The target was a ribosomal protein uL30-like ferredoxin-like fold domain-containing protein from seed plants.

Target sequence: MSAVSELDFVRMKNRVKLRKSTLSNPESKLLFVIRIHGSKDMHPRTRKTLHLLRLRQIFDGVFLKANQATLNMLLRVEPFVTYGYPNLKNVKELVYKKGTGKVDKQRVPLTDNNLIEQALGSHGVICLEDIVHEIATVGPHFKETTSFLYPFKLKKPEDGVLHKKKRPYKDGGDTGNREDKINDLISMMN

Starting antibody Fv, with the heavy (HC) and light (LC) chains each numbered sequentially: VH: EVQLVQSGAEVKKPGASVKVSCKASGYDFEDVLYHWVRQAPGQGLEWIGYILPAFDLITYRRKFQGRVTMTADTSTSTVYMELSSLRSEDTAVYYCAREDEDISSIAFAYWGQGTLVTVSS VL: DVQVTQSPSSLSASVGDRVTITCRSSQSLTDSDGDNYLSWYLHKPGKAPQLLIYEASNRASGVPDRFSGSGSGTDFTLTISSLQPEDFATYYCQQSYDDPLTFGQGTKVEIK

Predicted starting complex, target first:
């Protein structure tokens, strides 16, 4: 582990403590999180946190329920991700265009509602629109629904869209919470 | 040095519940994963779930969802696993395990001594 | 779920023998950075399991150098270069690439 990686971890750990003391409830129940940086010189704890979030590759995207635990995890990985509040249009387009599920140990496009009913029918999720509804409303079966889905493999955005800096979005960089502006990025990368 | 000390053996009847404790010593109690793993007689190791106390992050293996509850008490540095609606096939040795914070993969670096839970009529 | 399958299920060996155990995964356990999410454990009756190898090839603290691990992708190997009396045990591989975390069925190494 390099000195740069350990220093970055210490700074991220300290930021998590400071932000916990000043955090307020999030404006939305639903987040979409995109990994935008690789892991060279990444601290083991930060890499483990990205793994727990299922953000194993650059440009993987996941839906998360917004609560104190997930927000604290996002603070730990902030230099490597961007996130925000996906709208219904993008939730629908992500699921319909790039949605894949865990079927017989394989990544399978969600083109057959019978596969969805077989996997999630015990939770009342029997079709693609039920998946979109559970995600968009953060329904009672959000965890089962998002766990059935693989992380979304997004395409690399055009040059100039990401500034390739680890500064937060609010400071002119790319990382951290960009609130509703995540929807512009989702549209470009979907 | 990290040590994990579990509660003693339990004998339960079908339909009852059991709560196993795992007291951790050493530092960084809150910011590491604690896992529960069991081994039934003549069987291999089976992962049950994990808890990350610092973020109140809990994940259960699907077959145990609805019957298992994991909690942590920071003031006593203790994690707990409660399994309800016990069946005879739940007879097993239950282990708590802790990750090493400097290993980037999830690996079970430290283990408790195990707790035998016997479910019989 | 990611499944890992060990081979052989059991073997008989003498002290001093070279022992090789394989673990095959139903999907790649290697991430885009080249890290392998595969660990090996030793388990003796009446004792807690012991971590031997993490990230496919790294020995855990205090593990003798006769234990080595190798592999990537879907195929992994644990090698014991010269079997010692204390090495007669059951060995497990375990993947941590995806939830649920899963163990192989075990390989029992018995004295011949």
């Amino acid at each position: 582990m390099s000195a740069v990686s350990e220093l970055d971890f210490v700074r991220m750990k300290n930021r998590v403590k400071l932000r916990k003391s000043t955090l307020s409830n999030p404006e939305s129940k639903l987040l979409f999180v995109i990994r935008i940086h690789g892991s060279k010189d990444m601290h083991p704890r930060t890499r483990k946190t990205l793994h727990l979030l299922r953000l194993r590759q650059i440009f993987d995207g996941v839906f998360l329920k917004a609560n104190q635990a997930t927000l604290n995890m996002l603070l730990r990985v902030e230099p490597f991700v961007t996130y925000g509040y996906p709208n219904l249009k993008n939730v629908k387009e992500l699921v319909y265009k790039k949605g894949t599920g865990k079927v017989d140990k394989q990544r399978v496009p969600l083109t057959d509602n019978n596969l969805i009913e077989q996997a999630l029918g015990s939770h009342g999720v029997i079709c693609l629109e039920d998946i979109v509804h559970e995600i968009a409303t953060v329904g009672p079966h959000f965890k089962e629904t998002t766990s059935f889905l693989y992380p979304f493999k997004l395409k690399k955005p055009e040059d100039g869209v990401l500034h390739k800096k680890k500064r937060p979005y609010k400071d002119g960089g790319d990382t951290g919470n960009r609130e509703d502006k995540i929807n512009d990025l989702i549209s470009m990368m979907n | 040095e990290v040590q994990l000390v579990q509660s003693g053996a339990e004998v339960k009847k079908p339909g009852a519940s059991v709560k196993v404790s795992c007291k951790a010593s050493g530092y960084d109690f809150e910011d590491v994963l604690y896992h529960w793993v069991r081994q039934a007689p003549g069987q291999g190791l089976e992962w049950i779930g994990y808890i990350l106390p610092a973020f109140d992050l809990i994940t259960y293996r699907r077959k145990f969802q609805g019957r298992v509850t994991m909690t942590a008490d920071t003031s006593t540095s203790t994690v707990y696993m409660e399994l309800s609606s016990l069946r005879s096939e739940d007879t097993a040795v239950y282990y708590c395990a802790r990750e090493d914070e400097d290993i980037s993969s999830i690996a079970f670096a430290y283990w408790g001594q195990g707790t035998l839970v016997t479910v019989s009529s | 779920d990611v499944q890992v399958t060990q081979s052989p299920s059991s073997l008989s060996a003498s002290v001093g023998d070279r022992v090789t155990i394989t673990c095959r995964s139903s999907q790649s356990l290697t991430d885009s950075d080249g890290d392998n999410y595969l660990s090996w454990y030793l388990h003796k009756p009446g004792k807690a399991p012991q971590l031997l190898i993490y990230e496919a090839s790294n020995r855990a603290s205090g593990v003798p150098d006769r234990f080595s691990g190798s592999g990537s992708g879907t195929d992994f190997t644990l090698t014991i270069s010269s079997l010692q009396p204390e090495d007669f045990a059951t060995y497990y591989c375990q993947q941590s690439y995806d939830d649920p975390l899963t163990f192989g069925q075990g390989t029992k190494v018995e004295i011949k």

All structures and effects on binding were computed predictions, not measurements.

The first variant combined HC D31E with LC D35K, and predicted binding was strongly reduced. In the parent, HC D31 formed salt bridges with target R45 and R76, and LC D35 formed one with target R47. The variant could not be placed reliably on the target. Repulsion between the new lysine and target R47 was a plausible cause, although the longer glutamate may also have fitted poorly.

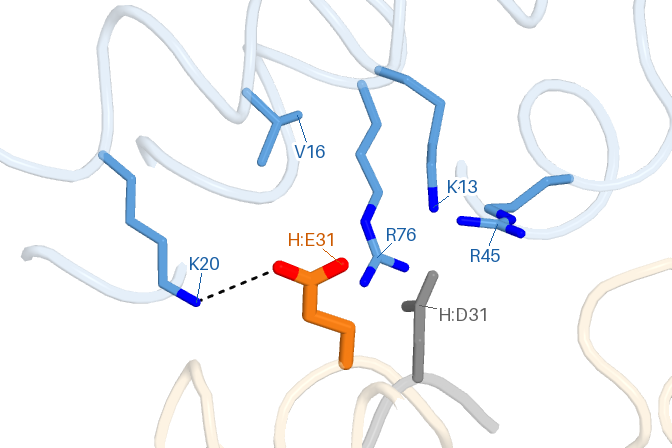
HC D31E near target R45 and R76, with the old side chain in gray, the new one in orange and target residues in blue. Throughout, dashed lines are the polar contacts of just the one model drawn; the text counts only contacts that most of the models share.

LC S32I left predicted binding essentially unchanged. This CDR-L1 serine rested against target Q57, whereas isoleucine only grazed target R35 and R56. The salt bridge from LC D33 to target R35 also disappeared, suggesting that it was dispensable here. Serine was retained.

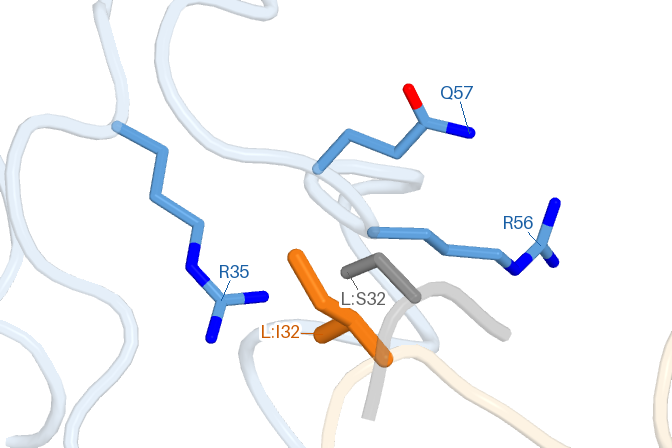
LC S32I with target R35, R56 and Q57.

HC L33Y, HC I103W and LC Y97H together were heavily disfavored by the calculation. HC L33 had lain against target L52, the HC I103 backbone had hydrogen-bonded to target K48, and LC Y97 had engaged target H51 and R56. No dependable binding mode emerged. The larger HC aromatics may have crowded the interface, but their effect could not be separated from that of the histidine.

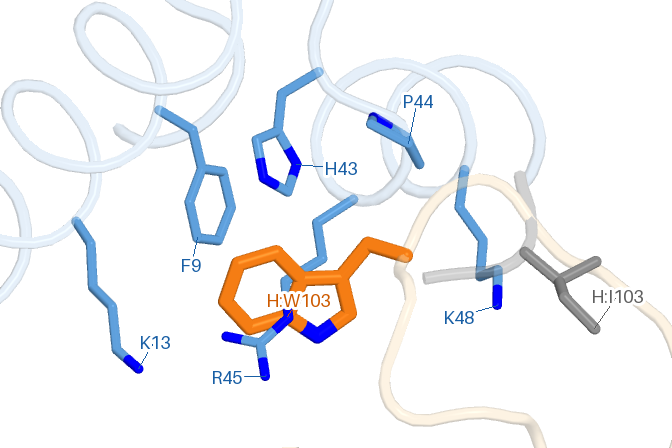
HC I103W overlaid on the parent's pose, near target P44, R45 and K48.

HC P53L with HC A54K, both in CDR-H2, greatly improved predicted binding, and this variant became the parent. The contacts did not explain the gain. Neither proline nor leucine touched the target consistently, and the lysine replaced a marginal contact to target K20 with a position near the like-charged target R76. Removing proline may have let the loop settle differently.

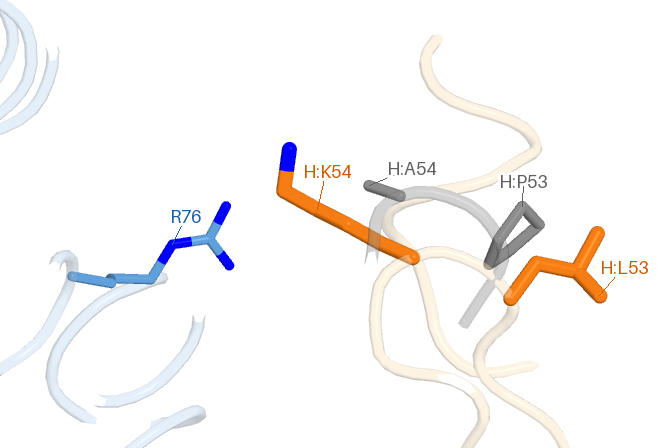
HC P53L and A54K with target R76.

The variant carrying LC D33H and LC D98W badly underperformed the new parent in silico. LC D33 had paired with target R35 and hydrogen-bonded to target S39, while LC D98 had paired with target R56. The modelled complex became too uncertain to assign new contacts. Removing two carboxylates that faced arginines probably weakened the charge match.

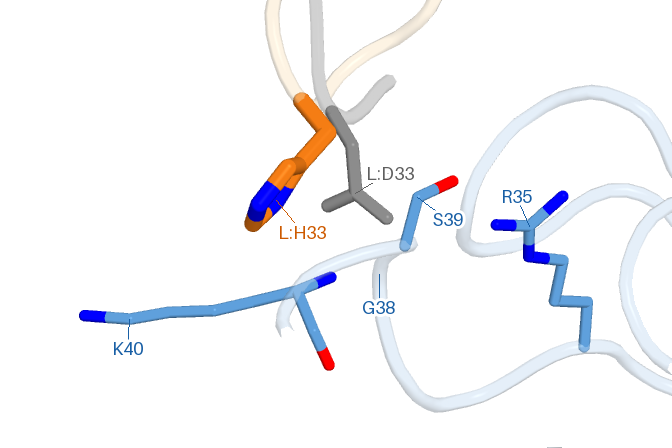
LC D33H beside target R35, G38, S39 and K40.

HC S105K plus LC D31N was predicted to impair binding severely. In this parent, HC S105 only brushed target K48 and LC D31 only brushed target R56, and the variant gave no trustworthy pose, so individual contacts explained little. Both substitutions made the binder more positive near basic target residues, a possible source of the penalty.

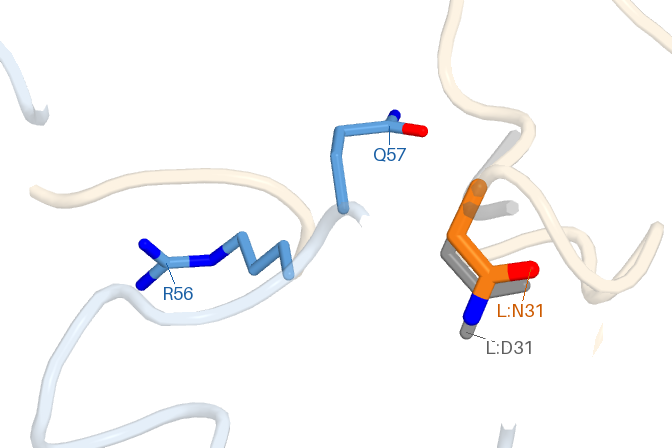
LC D31N superimposed on the parent's pose, with target R56 and Q57.

With HC E30I, predicted binding was improved, and the substitution was carried forward. Neither side chain at this CDR-H1 position made a persistent target contact. However, neighboring HC D31 gained packing against target R45, and LC S32 gained a hydrogen bond to target Q57, while LC D33 lost its packing against target S39. The benefit therefore appeared indirect.

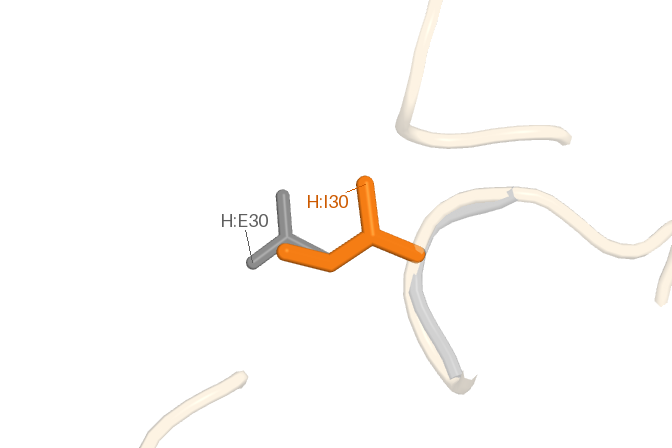
HC E30I, with no target residue close enough to draw.

A variant combining HC F55L, HC L57W and LC D35I was favored by the calculation and became the parent. HC F55 had spread across target T49, N72, M73 and R76, while the smaller leucine kept only M73. At HC 57, tryptophan covered both target L52 and M73, where leucine had reached just L52. Moving the aromatic bulk along CDR-H2 may have suited this hydrophobic patch. LC I35 still lay against target R47 without the aspartate's salt bridge, and LC D31 now paired with that arginine. The gain came despite lost salt bridges from HC D28 to target R45 and LC D98 to target R56, and could not be assigned to any one substitution.

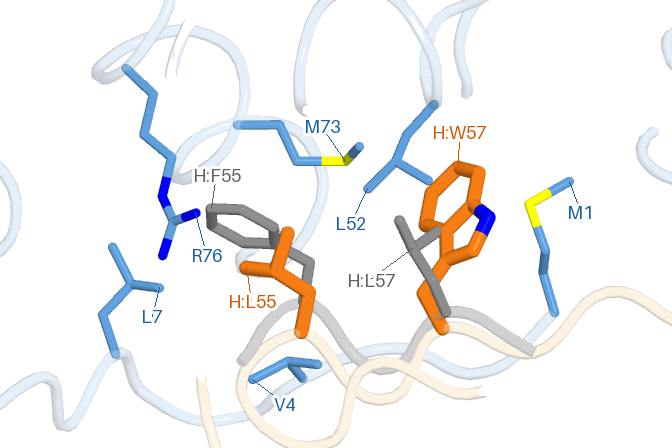
HC F55L and L57W near target L52, M73 and R76, with the previous binder overlaid on the variant's pose.

HC W57F made no appreciable difference to predicted binding. Phenylalanine covered target L52 and M73 as tryptophan had, suggesting that a single aromatic ring was enough to span the patch. The parent kept tryptophan.

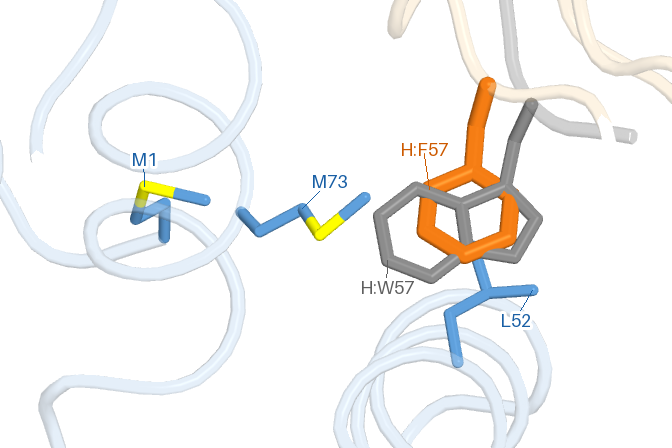
HC W57F with target M1, L52 and M73.

Pairing HC D31F with LC D99N reduced predicted binding. Phenylalanine gave up the salt bridges to target R45 and R76 and found no stable contact in return. In CDR-L3, the hydrogen bond from LC D99 to target H51 gave way to a backbone hydrogen bond from asparagine to target K102. Losing the arginine pairings was a likely cost, though either substitution could have contributed.

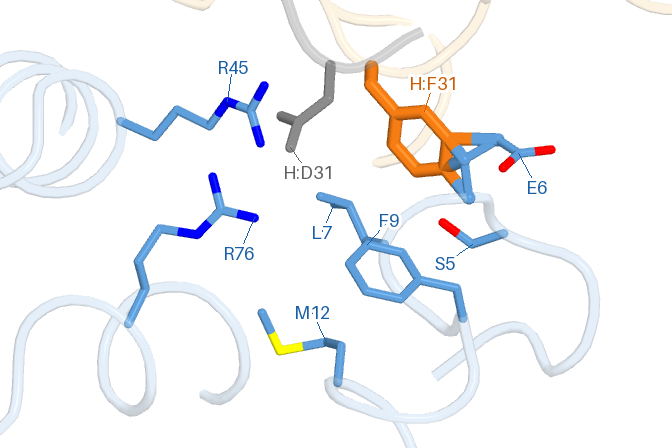
HC D31F near target F9, M12, R45 and R76.

Predicted binding stayed about level with HC E99D. The shorter acid in CDR-H3 preserved both the packing and the salt bridge with target K48, so the exact length seemed unimportant. LC Y37 lost its hydrogen bond to target R56 without an evident penalty. Glutamate remained in the parent.

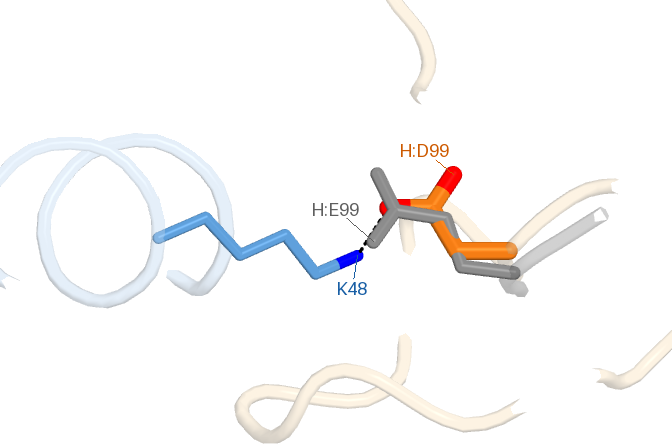
HC E99D with target K48.

The calculation strongly disfavored the combination of HC D56Y, HC D100S and LC Y37N. The new HC tyrosine reached target K143, but HC S100 lacked the aspartate's backbone hydrogen bond to target K48. LC Y37 had lain against target R47 and R56, whereas asparagine merely skimmed target H51. The binder shifted, and HC Y50 and W57 came off target L52. Losing a broad ring against two arginines may have helped unseat it.

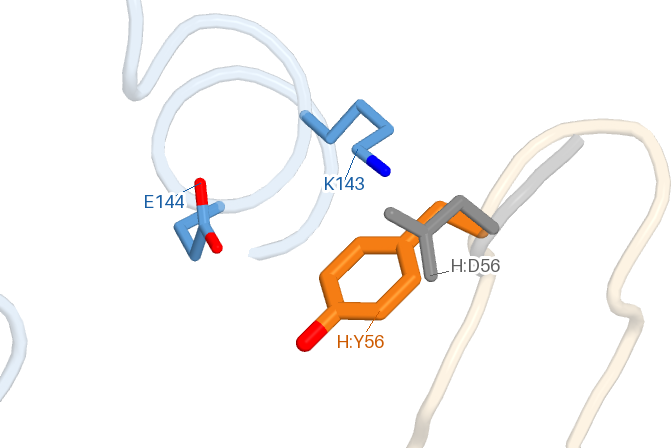
HC D56Y near target K143 and E144, with the parent overlaid on the variant's pose.

HC E101Q was roughly neutral in silico and was not kept. Glutamate and glutamine both made only glancing contact with target P44 and K48, so this CDR-H3 charge apparently contributed little in the current parent.

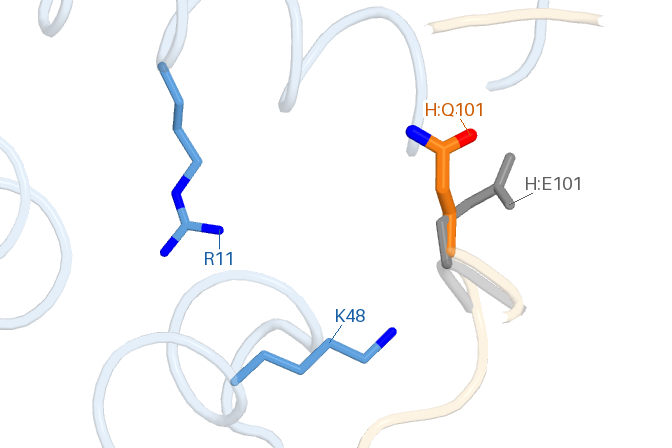
HC E101Q with target R11 and K48.

Predicted binding was sharply reduced by HC D102L, HC S104T and LC D33E together. HC 102 stayed peripheral, and HC T104 gained packing against target R47. LC D33 had bridged target R35 and R47 while nestling against target G38 and S39 and hydrogen-bonding to the S39 backbone. Glutamate retained only faint contact with target S39 and R47, and the binder moved. This site may have needed aspartate's short reach as well as its charge, although the substitution was not tested alone.

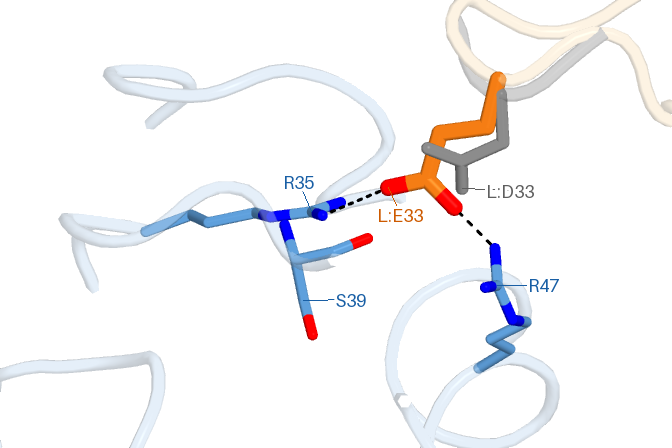
LC D33E near target R35, S39 and R47, with the parent superimposed on the variant's pose.

A variant with HC I58V and HC E101K performed about as well as the parent in silico. Valine scarcely reached target K143, where isoleucine had made no lasting contact, and lysine stayed at the fringe of target P44 and K48. Tolerance of a charge reversal supported a peripheral role for HC 101. Neither substitution was adopted.

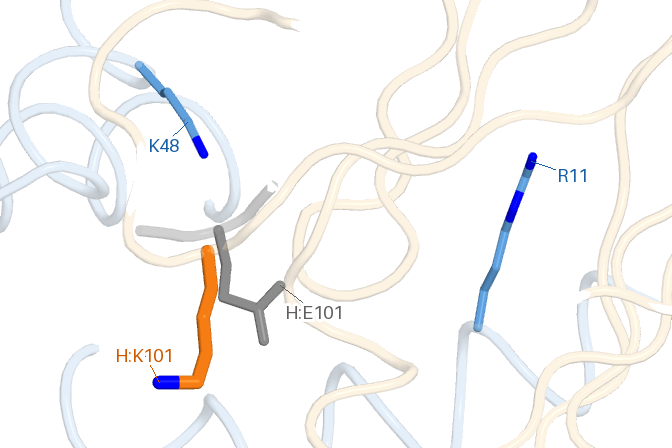
HC E101K with target R11 and K48.

HC D56Q with HC S104W was predicted to impair binding greatly. Both made new contacts: glutamine met target A69 from a previously unengaged position, and tryptophan pressed against target P44 and R47, which serine had only grazed. Yet the binder shifted, breaking the contacts from LC D1 to target K105 and LC T30 to target Q57. Extra bulk at HC 104 may have displaced it, consistent with the shift in the threonine-containing variant, but neither case isolated that position.

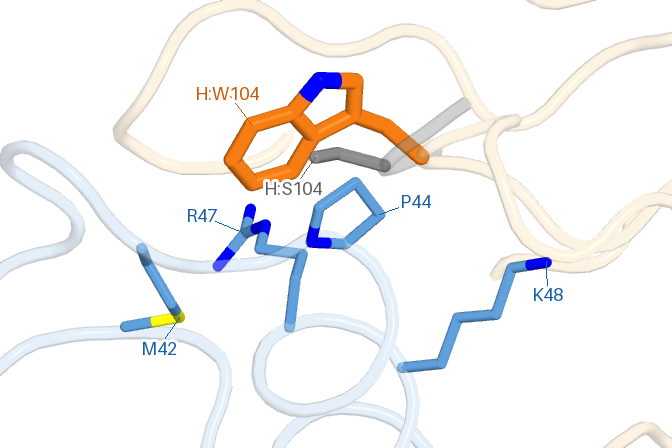
HC S104W among target M42, P44, R47 and K48.

The best design overall carried HC E30I, P53L, A54K, F55L and L57W together with LC D35I. It far outperformed the starting Fv in silico, and its interface was modelled with confidence.

Its sequence: VH: EVQLVQSGAEVKKPGASVKVSCKASGYDFIDVLYHWVRQAPGQGLEWIGYILLKLDWITYRRKFQGRVTMTADTSTSTVYMELSSLRSEDTAVYYCAREDEDISSIAFAYWGQGTLVTVSS VL: DVQVTQSPSSLSASVGDRVTITCRSSQSLTDSDGINYLSWYLHKPGKAPQLLIYEASNRASGVPDRFSGSGSGTDFTLTISSLQPEDFATYYCQQSYDDPLTFGQGTKVEIK

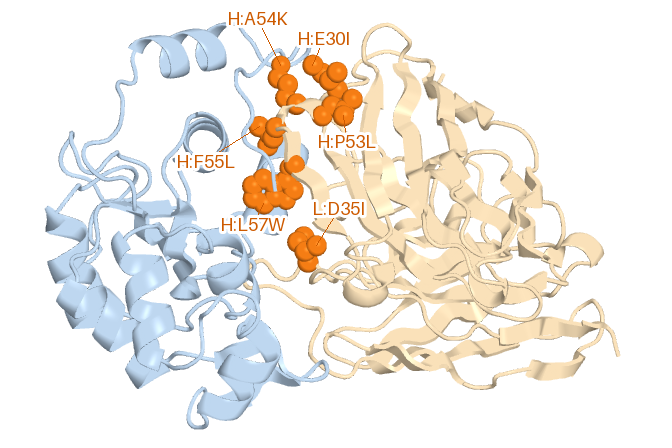
The whole final complex, with the target in pale blue, the binder in pale orange and side chains that differ from the start as orange spheres.

Overall, the predictions favored acids placed directly against the target's basic residues: HC D31 at target R45 and R76, either glutamate or aspartate at HC 99 for target K48, LC D31 at target R47, and LC D33 at target R35 and R47. They also favored hydrophobic cover for target L52 and M73, supplied by HC Y50, HC L55 and either tryptophan or phenylalanine at HC 57. In the best design, LC I35, Y37 and Y97 provided packing around target R47 and R56, while HC I106 and LC D99 engaged target H51. HC I30 and the HC L53/K54 pair were preferred without a clear contact explanation, and HC 101 tolerated acidic, neutral and basic side chains.

The changes to avoid, all inferred from combined substitutions, were replacing the aspartates at HC 31 or LC 33 even with glutamate, adding lysine at LC 35 or HC 105, enlarging HC 103 or 104, and exchanging LC Y37 or Y97 for smaller polar residues.